# Side-chain substitutions in a nanobody directed at a Bacillota polyketide cyclase

The site addressed on this polyketide cyclase from Bacillota posed a problem of mixed chemistry. Its hydrophobic residues, M1, L150 and F151, lay alongside the acidic D147 and E83. A binder had to cover the nonpolar groups without leaving nearby carboxylates buried and unpaired. All structures and binding effects described here were computed rather than measured, and they may be mistaken.

Target sequence: MNYWQISDGNGETNLRDVFIDLNVALMGPGELGDYFDHKNEYENMGHGNKIGTFAEKVQIGDIFVLKHMKSKMKTWQILAVGEVVGEYQYEPIFGNVGAYGWDVQHCRRVNWKVPDEEIIVTGGAKPKIQILKDSNAMKGKAMELWDKLLFNYKK

Starting nanobody (VHH) sequence: QVQLQESGGGLVQAGGSLRLSCAASGRTFNIYMMGWFRQAPGTEREFVAAIRWSDEITYYADSVKGRFTISIDKAKNTVYLQMNSLKPEDTAVYYCAAYQYRPGGPSKNYWGQGTQVTVSS

The two are predicted to dock like this:
Amino acid sequence: MNYWQISDGNGETNLRDVFIDLNVALMGPGELGDYFDHKNEYENMGHGNKIGTFAEKVQIGDIFVLKHMKSKMKTWQILAVGEVVGEYQYEPIFGNVGAYGWDVQHCRRVNWKVPDEEIIVTGGAKPKIQILKDSNAMKGKAMELWDKLLFNYKK
Amino acid sequence: QVQLQESGGGLVQAGGSLRLSCAASGRTFNIYMMGWFRQAPGTEREFVAAIRWSDEITYYADSVKGRFTISIDKAKNTVYLQMNSLKPEDTAVYYCAAYQYRPGGPSKNYWGQGTQVTVSS
């Protein structure tokens, strides 16, 4: 079970409510199409294969940590933690919403849990998606939050 | 499947102590976390304590902090709840719970059948 940070938007479009309300995680750019149909093109896009990480490296049962930058790369909010419950899917609808299109058609189904209180972490990383190492303070807080939400809200 | 069997419940006077045990059997690999919940008649089931299996990090409800201690014996696949300074409000059926991480599928939780704890004043 790995923990992955994931951003709540692209600086212009805040998608946190969409992620939480629809139980999805979304990532762009998606204009090239399904990742597995365009793997080589996505892998040649700039530094870091973030789409490949989202589509291939994230496993069902891994935990997403939905993050938001609170102040100038110094503090981060954990908006939610969620278990990845679905395989990678390309969902064209998420390119055709909003006034200018969101361009976030890469999709994973996620069972999100929202904390009752604001969770703030000092120190953080910019990448839209990244595996959290044990040394990362966000991982420690996310694990604590996941454990508490897992037991406190039953079933 | 994982089966959970609680034991150690009973009747005790206020200020007394009890130790609950919960043994896990069956397909017990990849147990992520074990814990205790309780339910009094006419109330919702409430969280009591939990322990993460890998590193034994513990969590407690505020109502039991300083009085209850959760621990495990990994060799016996058993979780314990040491309950000290018991109060009448601790009277409930205590349920053992386990969460199993399941690669390639959703995680699954299991419940025991419960053990009665009664604290008389």
């Amino acid at each position: 079970m790995n923990y992955w940070q994931i951003s709540d938007g692209n600086g212009e479009t805040n998608l946190r409510d969409v992620f939480i309300d629809l139980n999805v995680a979304l990532m762009g750019p998606g204009e090239l199409g399904d990742y597995f149909d365009h793997k080589n093109e996505y892998e040649n896009m700039g530094h870091g294969n973030k789409i490949g990480t989202f589509a291939e490296k994230v496993q069902i049962g891994d935990i997403f940590v939905l993050k938001h930058m609170k102040s100038k790369m110094k503090t981060w909010q954990i908006l939610a933690v969620g278990e990845v419950v679905g395989e990678y899917q390309y969902e064209p609808i998420f390119g055709n919403v909003g006034a200018y299109g969101w361009d976030v058609q890469h999709c994973r189904r996620v069972n999100w849990k929202v904390p009752d209180e604001e969770i703030i972490v000092t120190g953080g990383a910019k990448p839209k998606i990244q595996i959290l190492k044990d040394s990362n303070a966000m991982k420690g807080k996310a694990m604590e939050l996941w454990d508490k939400l897992l037991f406190n809200y039953k079933k | 499947q994982v089966q959970l069997q609680e034991s150690g419940g009973g009747l005790v006077q206020a200020g007394g102590s009890l130790r609950l045990s919960c043994a896990a059997s069956g397909r017990t690999f990849n147990i992520y976390m074990m814990g205790w919940f309780r339910q009094a008649p006419g109330t919702e089931r409430e969280f009591v304590a939990a322990i993460r299996w890998s590193d034994e990090i513990t969590y407690y409800a505020d109502s039991v902090k300083g009085r209850f201690t959760i621990s495990i014996d990994k060799a016996k696949n058993t979780v314990y709840l040491q309950m000290n300074s018991l109060k009448p409000e601790d009277t409930a059926v205590y349920y053992c719970a386990a969460y199993q991480y399941r690669p390639g599928g959703p995680s699954k939780n299991y419940w025991g059948q419960g053990t009665q704890v009664t604290v008389s004043s």

Residues were numbered sequentially along each chain, not by an antibody scheme. In the starting model, nanobody residues Y32 (CDR1), R52 and Y59 (CDR2) made polar contacts with target D147, and S107 (CDR3) was hydrogen-bonded to target E83. Nanobody M33, F37, F47, A50, A97 and Y99 surrounded target F151. Every substitution was made in the nanobody, and each mutant was compared with the reference, meaning the best design up to that point.

## 1. N109E

N109E, in CDR3, was predicted to strengthen binding. The asparagine had made no persistent contact with the target, and the glutamate only grazed target L150. Its longer, charged side chain could have offered new polar interactions, but this one faint contact did not explain the gain. The mutant became the reference.

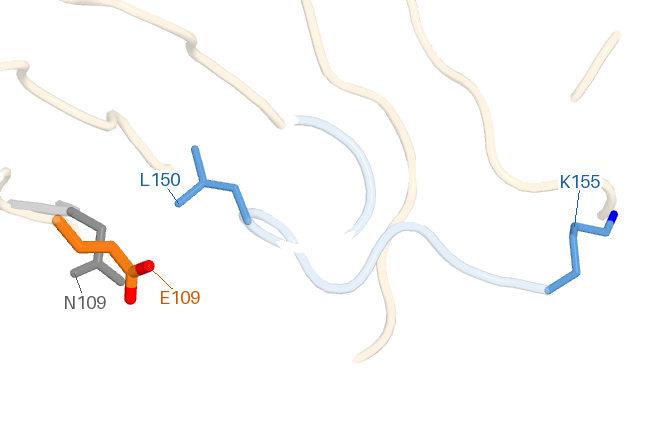
N109E is shown near target L150 and K155, with the old side chain in gray, the new one in orange and target residues in blue. Here and below, any dashes link polar atoms that lie close in one sampled model; some don't hold up in repeat predictions, and the text doesn't count them.

## 2. Y99F/Y101D

The CDR3 pair Y99F/Y101D was predicted to weaken binding. In the reference, Y99 lay against target L150 and F151 and formed a hydrogen bond with E83, while Y101 rested on target M1 and G61. The mutant could not be placed reliably on the target. Phenylalanine lacked the hydroxyl, and aspartate brought negative charge toward an already acidic region, but their effects could not be separated. Neither was kept.

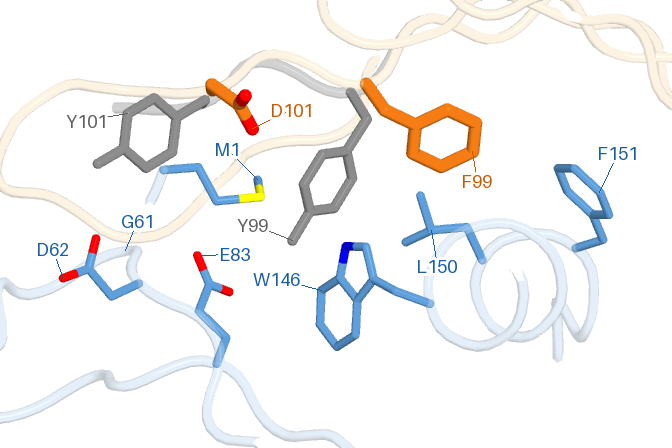
Y99F/Y101D is shown with target residues including M1, G61, E83, L150 and F151.

## 3. Y32I

For Y32I, in CDR1, the predicted effect was strongly negative. The tyrosine had covered target M1, D147 and L150 and formed a hydrogen bond with D147, and without it no dependable binding geometry emerged. Isoleucine offered neither a flat ring nor a polar tip, so it probably could not serve the nonpolar and acidic groups together. Y32 was retained.

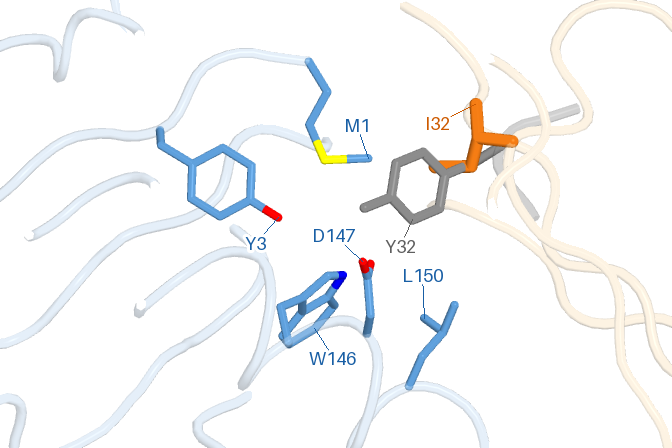
Y32I is shown with target M1, Y3, W146, D147 and L150.

## 4. A97L

A97L, at the base of CDR3, was predicted to be harmless but to bring no benefit. The alanine had lightly touched target F151, whereas the leucine made no lasting target contact, and nanobody Y99 lost its hydrogen bond to target E83. The added hydrophobic bulk was apparently accommodated without covering more of the target. The reference was unchanged.

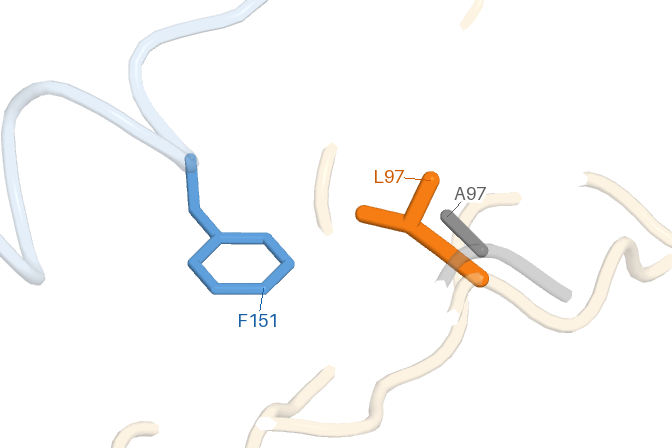
A97L is shown beside target F151.

## 5. Y99A/Y101V

Y99A/Y101V was predicted to boost binding. A99 kept the contact with target F151 but gave up those with L150 and E83, and V101 retained only a faint contact with target M1. New contacts appeared elsewhere: nanobody R45 met target Y153, Y59 met target E144, and P106 met target V85.

Removing both large rings from CDR3 may have let the nanobody settle differently against the site, although neither substitution could be credited alone. Together with mutant 2, this suggested that the tyrosines were replaceable but that the choice of replacements mattered. Both substitutions were carried forward with N109E.

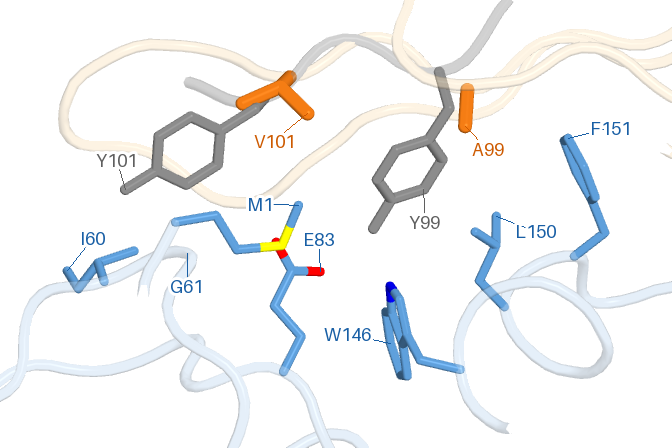
Y99A/Y101V is shown with target residues including M1, G61, E83, L150 and F151.

## 6. A97P

A97P was predicted to diminish binding. Proline lay against target F151, as alanine did in the new reference, and nanobody M33 gained a contact with target L150. However, E109 lost its packing against target N152 and its hydrogen bond to that residue's backbone, and framework W111 lost contact with target Y153. Proline's rigid ring and missing amide hydrogen may have disturbed the base of CDR3, displacing residues at the loop's other end. Alanine was kept.

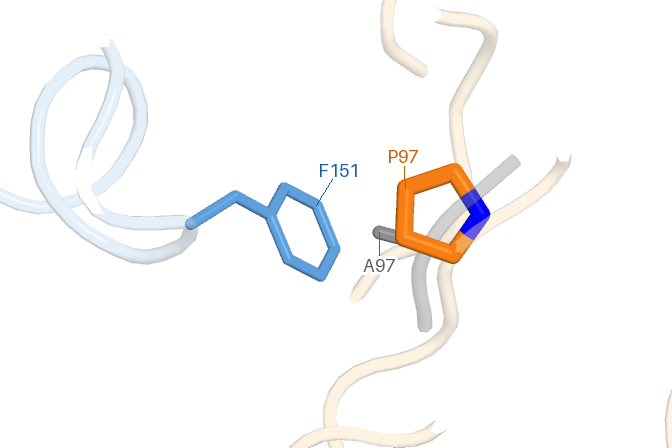
A97P is shown next to target F151.

## 7. R52E/Y59K

The CDR2 substitutions R52E/Y59K were predicted to be very harmful. R52 had formed a salt bridge with target D147, while Y59 had been hydrogen-bonded to the same aspartate and had lain along target E144, D147 and K148. Modelling gave no credible arrangement for the mutant complex. Glutamate would be expected to repel D147, and lysine lacked the ring that had covered the helix, though the share of each was unresolved. The pair was discarded.

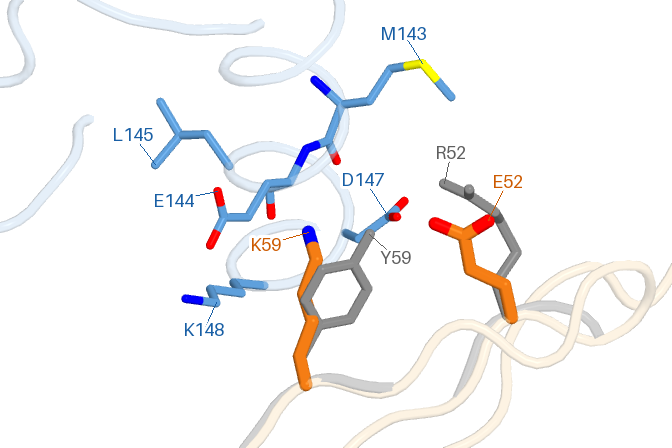
R52E/Y59K is overlaid on the earlier design's pose, near target M143, E144, L145, D147 and K148.

## 8. G105E

The predicted effect of G105E, in CDR3, was positive. The glycine had brushed target I60 and G61, and the glutamate added only a marginal contact with target E83. The neighbouring nanobody G104, however, gained a backbone-to-backbone hydrogen bond with target I60. Since the new side chain did little directly, replacing a flexible glycine may have helped by restricting the loop's shape. G105E joined the reference.

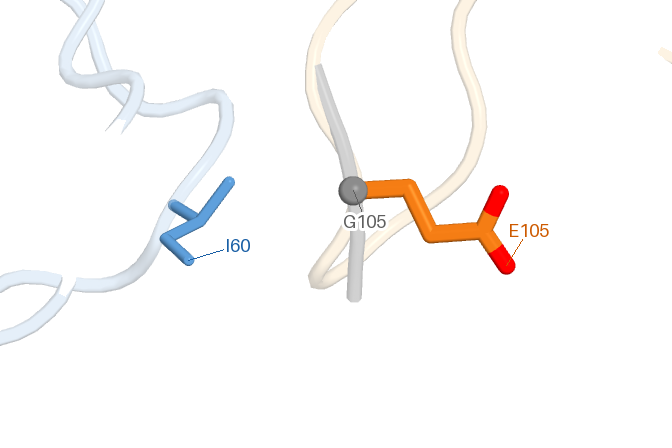
G105E is shown near target I60.

## 9. F29D

F29D, in CDR1, was predicted to be harmful. Neither side chain made steady contact with the target. Nanobody A99 gained a contact with target L150, but E109 lost its packing and hydrogen bonds with target N152. A phenylalanine here often supports CDR1 from within the domain, so a charged replacement might have acted indirectly, although the contacts did not establish this. F29 stayed.

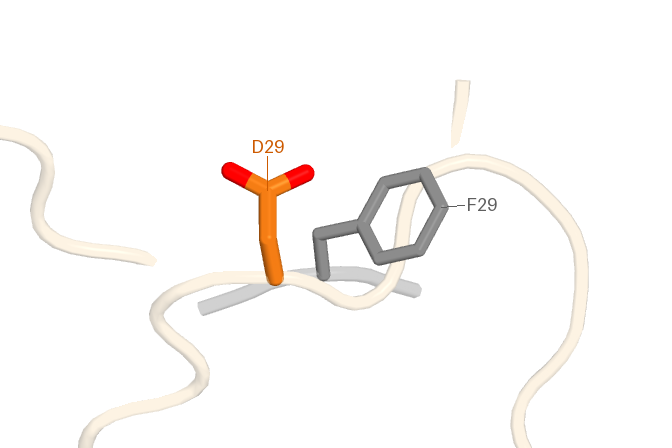
F29D is shown with no target residue close enough to be drawn.

## 10. Y32R/A97I

Y32R/A97I was predicted to weaken binding greatly. The reference had Y32 against target M1, D147 and L150 and A97 against target F151, whereas the mutant's position was left uncertain. Arginine could in principle pair with D147 but would poorly mimic the aromatic ring. The earlier results for Y32I and A97L made position 32 the likelier cause, though a contribution from the β-branched isoleucine was not excluded. Neither substitution was adopted.

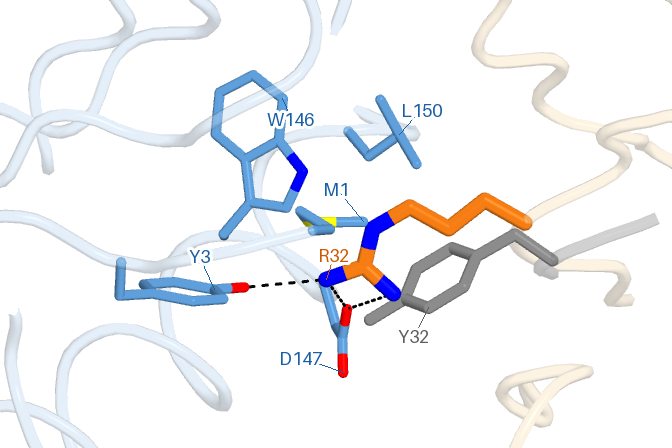
Y32R is shown with target M1, Y3, W146, D147 and L150.

## 11. Y32F/G104L

Y32F/G104L, spanning CDR1 and CDR3, was predicted to diminish binding sharply. No trustworthy model of the complex was obtained. Phenylalanine preserved the ring but removed the hydroxyl available to target D147. Leucine replaced a glycine whose backbone had been bonded to target I60, and might have crowded or reshaped the loop. Either could have been responsible, so the hydroxyl's importance remained unproven. The reference stood.

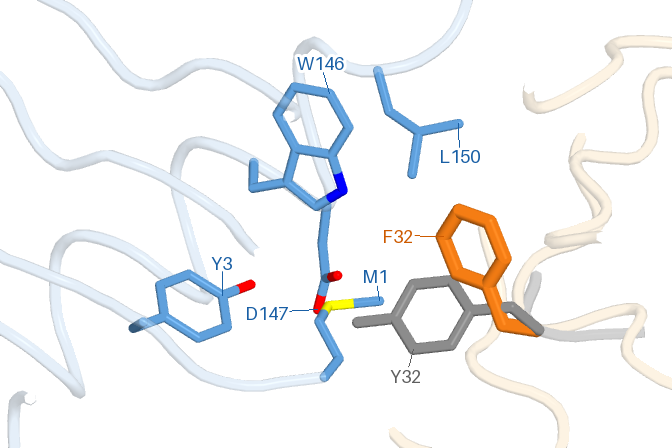
Y32F is overlaid on the earlier design's pose, with target M1, Y3, W146, D147 and L150.

## 12. A98P

A98P, in CDR3, had a large negative predicted effect. The alanine had made only slight contact with target F151, yet the mutant had no well-defined placement on the target. So small a contact was unlikely to account for the loss. More plausibly, proline distorted the strand leading into CDR3, and it was not kept.

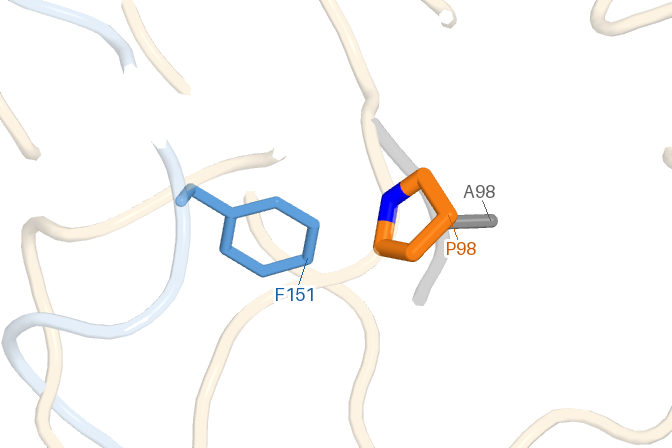
A98P is overlaid on the earlier design's pose beside target F151.

## 13. A97P

Introduced into the reference that now carried G105E, A97P was again predicted to weaken binding. The contact with target F151 persisted, and nanobody M33 and A99 both reached target L150. Meanwhile, E109 lost its hydrogen bonds to target N152, and framework R45 lost contact with target Y153. In both backgrounds, extra contact with L150 apparently failed to offset losses at N152 and Y153. A97 remained.

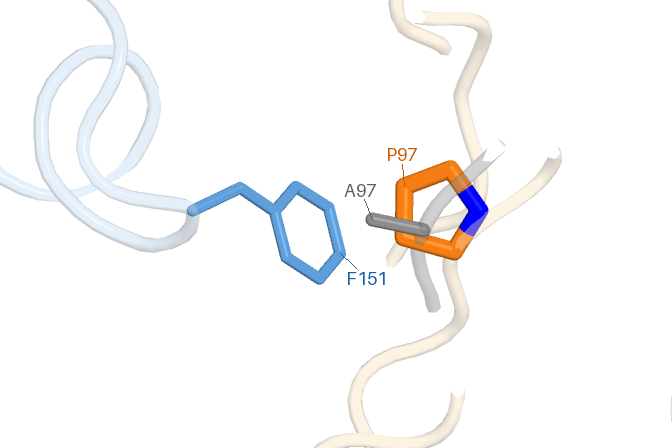
A97P is shown with target F151.

## 14. Y59S

Y59S, in CDR2, was predicted to diminish binding. The tyrosine had spanned target E144, D147 and K148 and formed a hydrogen bond with D147, while the serine made no stable target contact. Serine still carried a hydroxyl but was presumably too short to deliver it to the aspartate or to cover the helix. Y59 was retained.

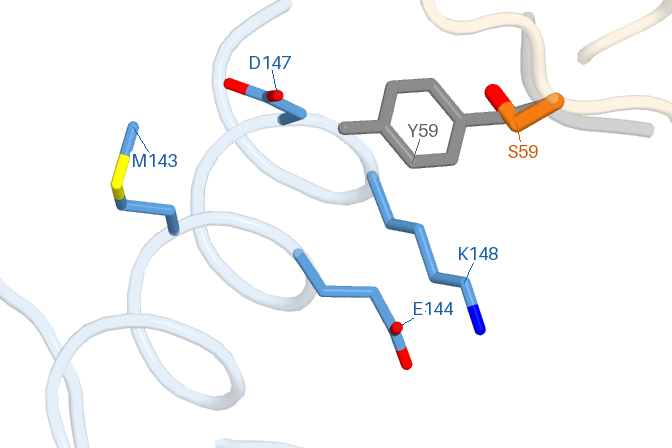
Y59S is shown with target M143, E144, D147 and K148.

## 15. S107R

For S107R, in CDR3, the predicted effect was negative. The serine had been hydrogen-bonded to target E83 through both its backbone and its side chain. Arginine kept the backbone bond and lay against target E83, W146 and L150, but it lost the side-chain bond and formed no salt bridge. A short, well-placed hydroxyl seemed to suit this carboxylate better than a long cation, and serine was kept.

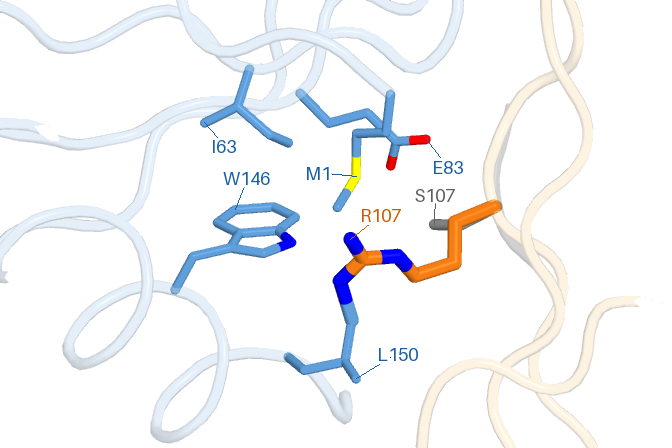
S107R is shown with target M1, I63, E83, W146 and L150.

## 16. E105Q

E105Q was predicted to leave binding essentially unchanged. Like glutamate, glutamine only skimmed target I60, G61 and E83, and the backbone hydrogen bond between nanobody G104 and target I60 disappeared. Neither the negative charge nor that bond therefore seemed essential to the earlier gain, which may have come from having a side chain in place of glycine. The reference kept E105.

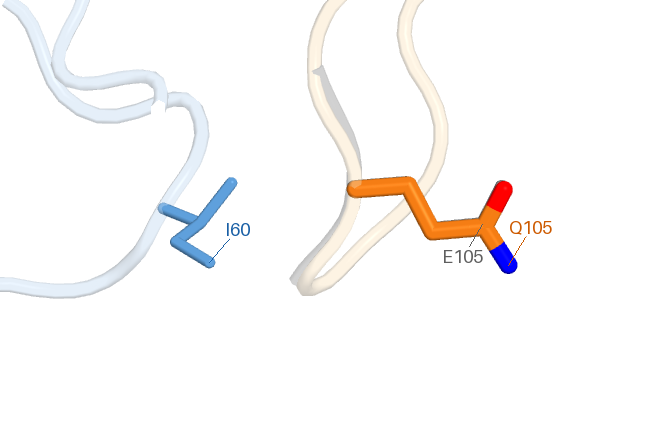
E105Q is shown near target I60.

## 17. S107G

S107G was predicted to weaken binding severely. The serine's hydrogen bonds had tied CDR3 to target E83, and the glycine mutant could not be positioned with any certainty. Glycine removed the hydroxyl and added flexibility, which may also have compromised the backbone bond that arginine had preserved. The substitution was discarded.

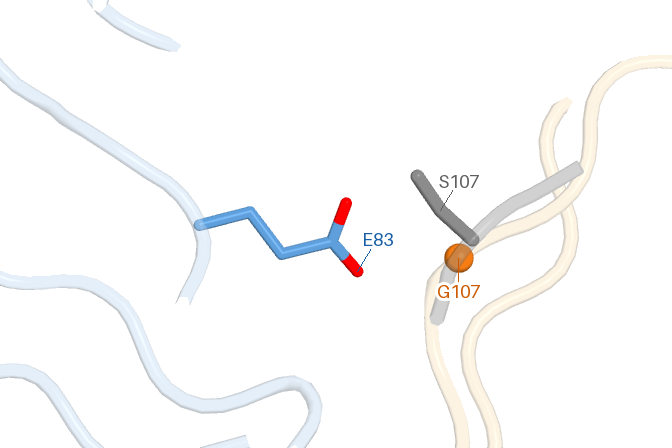
S107G is shown beside target E83.

## The best design and the preferences of the site

The best design was mutant 8, which carried Y99A/Y101V/G105E/N109E. It was predicted to bind far more strongly than the starting nanobody, although confidence in its modelled interface was only moderate.

Final sequence: QVQLQESGGGLVQAGGSLRLSCAASGRTFNIYMMGWFRQAPGTEREFVAAIRWSDEITYYADSVKGRFTISIDKAKNTVYLQMNSLKPEDTAVYYCAAAQVRPGEPSKEYWGQGTQVTVSS

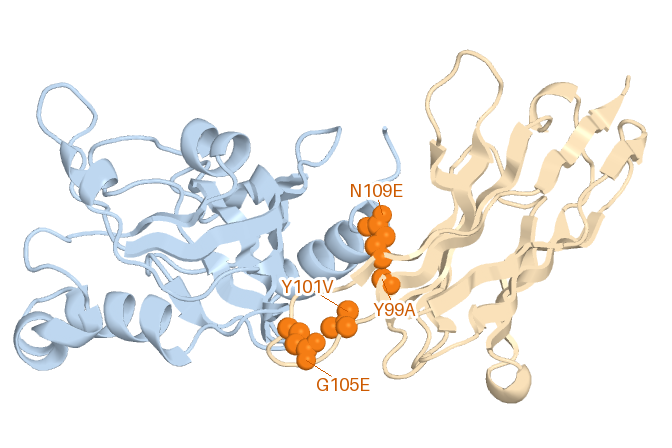
The whole final complex is shown with the target in pale blue, the nanobody in pale orange and the side chains that differ from the start as orange spheres.

The predictions favored a binder that gave each of the target's key carboxylates well-placed polar partners. Target D147 was met by the cation of nanobody R52 and by Y32 and Y59, whose rings also covered neighbouring surface. Target E83 was best served by the small hydroxyl side chain of nanobody S107. Target F151 and Y153 were covered by hydrophobic and aromatic residues, including nanobody M33, F37, F47 and W111, with the aid of R45, while E109 supplied hydrogen bonds to target N152.

Within CDR3, the predictions favored the small, nonpolar A99 and V101 as a pair, and glutamate or glutamine over glycine at 105. Leucine at 97 offered nothing over alanine. They disfavored proline at 97 or 98, aspartate at 29, serine at 59, arginine or glycine at 107, the pairs Y99F/Y101D and R52E/Y59K, and every mutant that replaced Y32.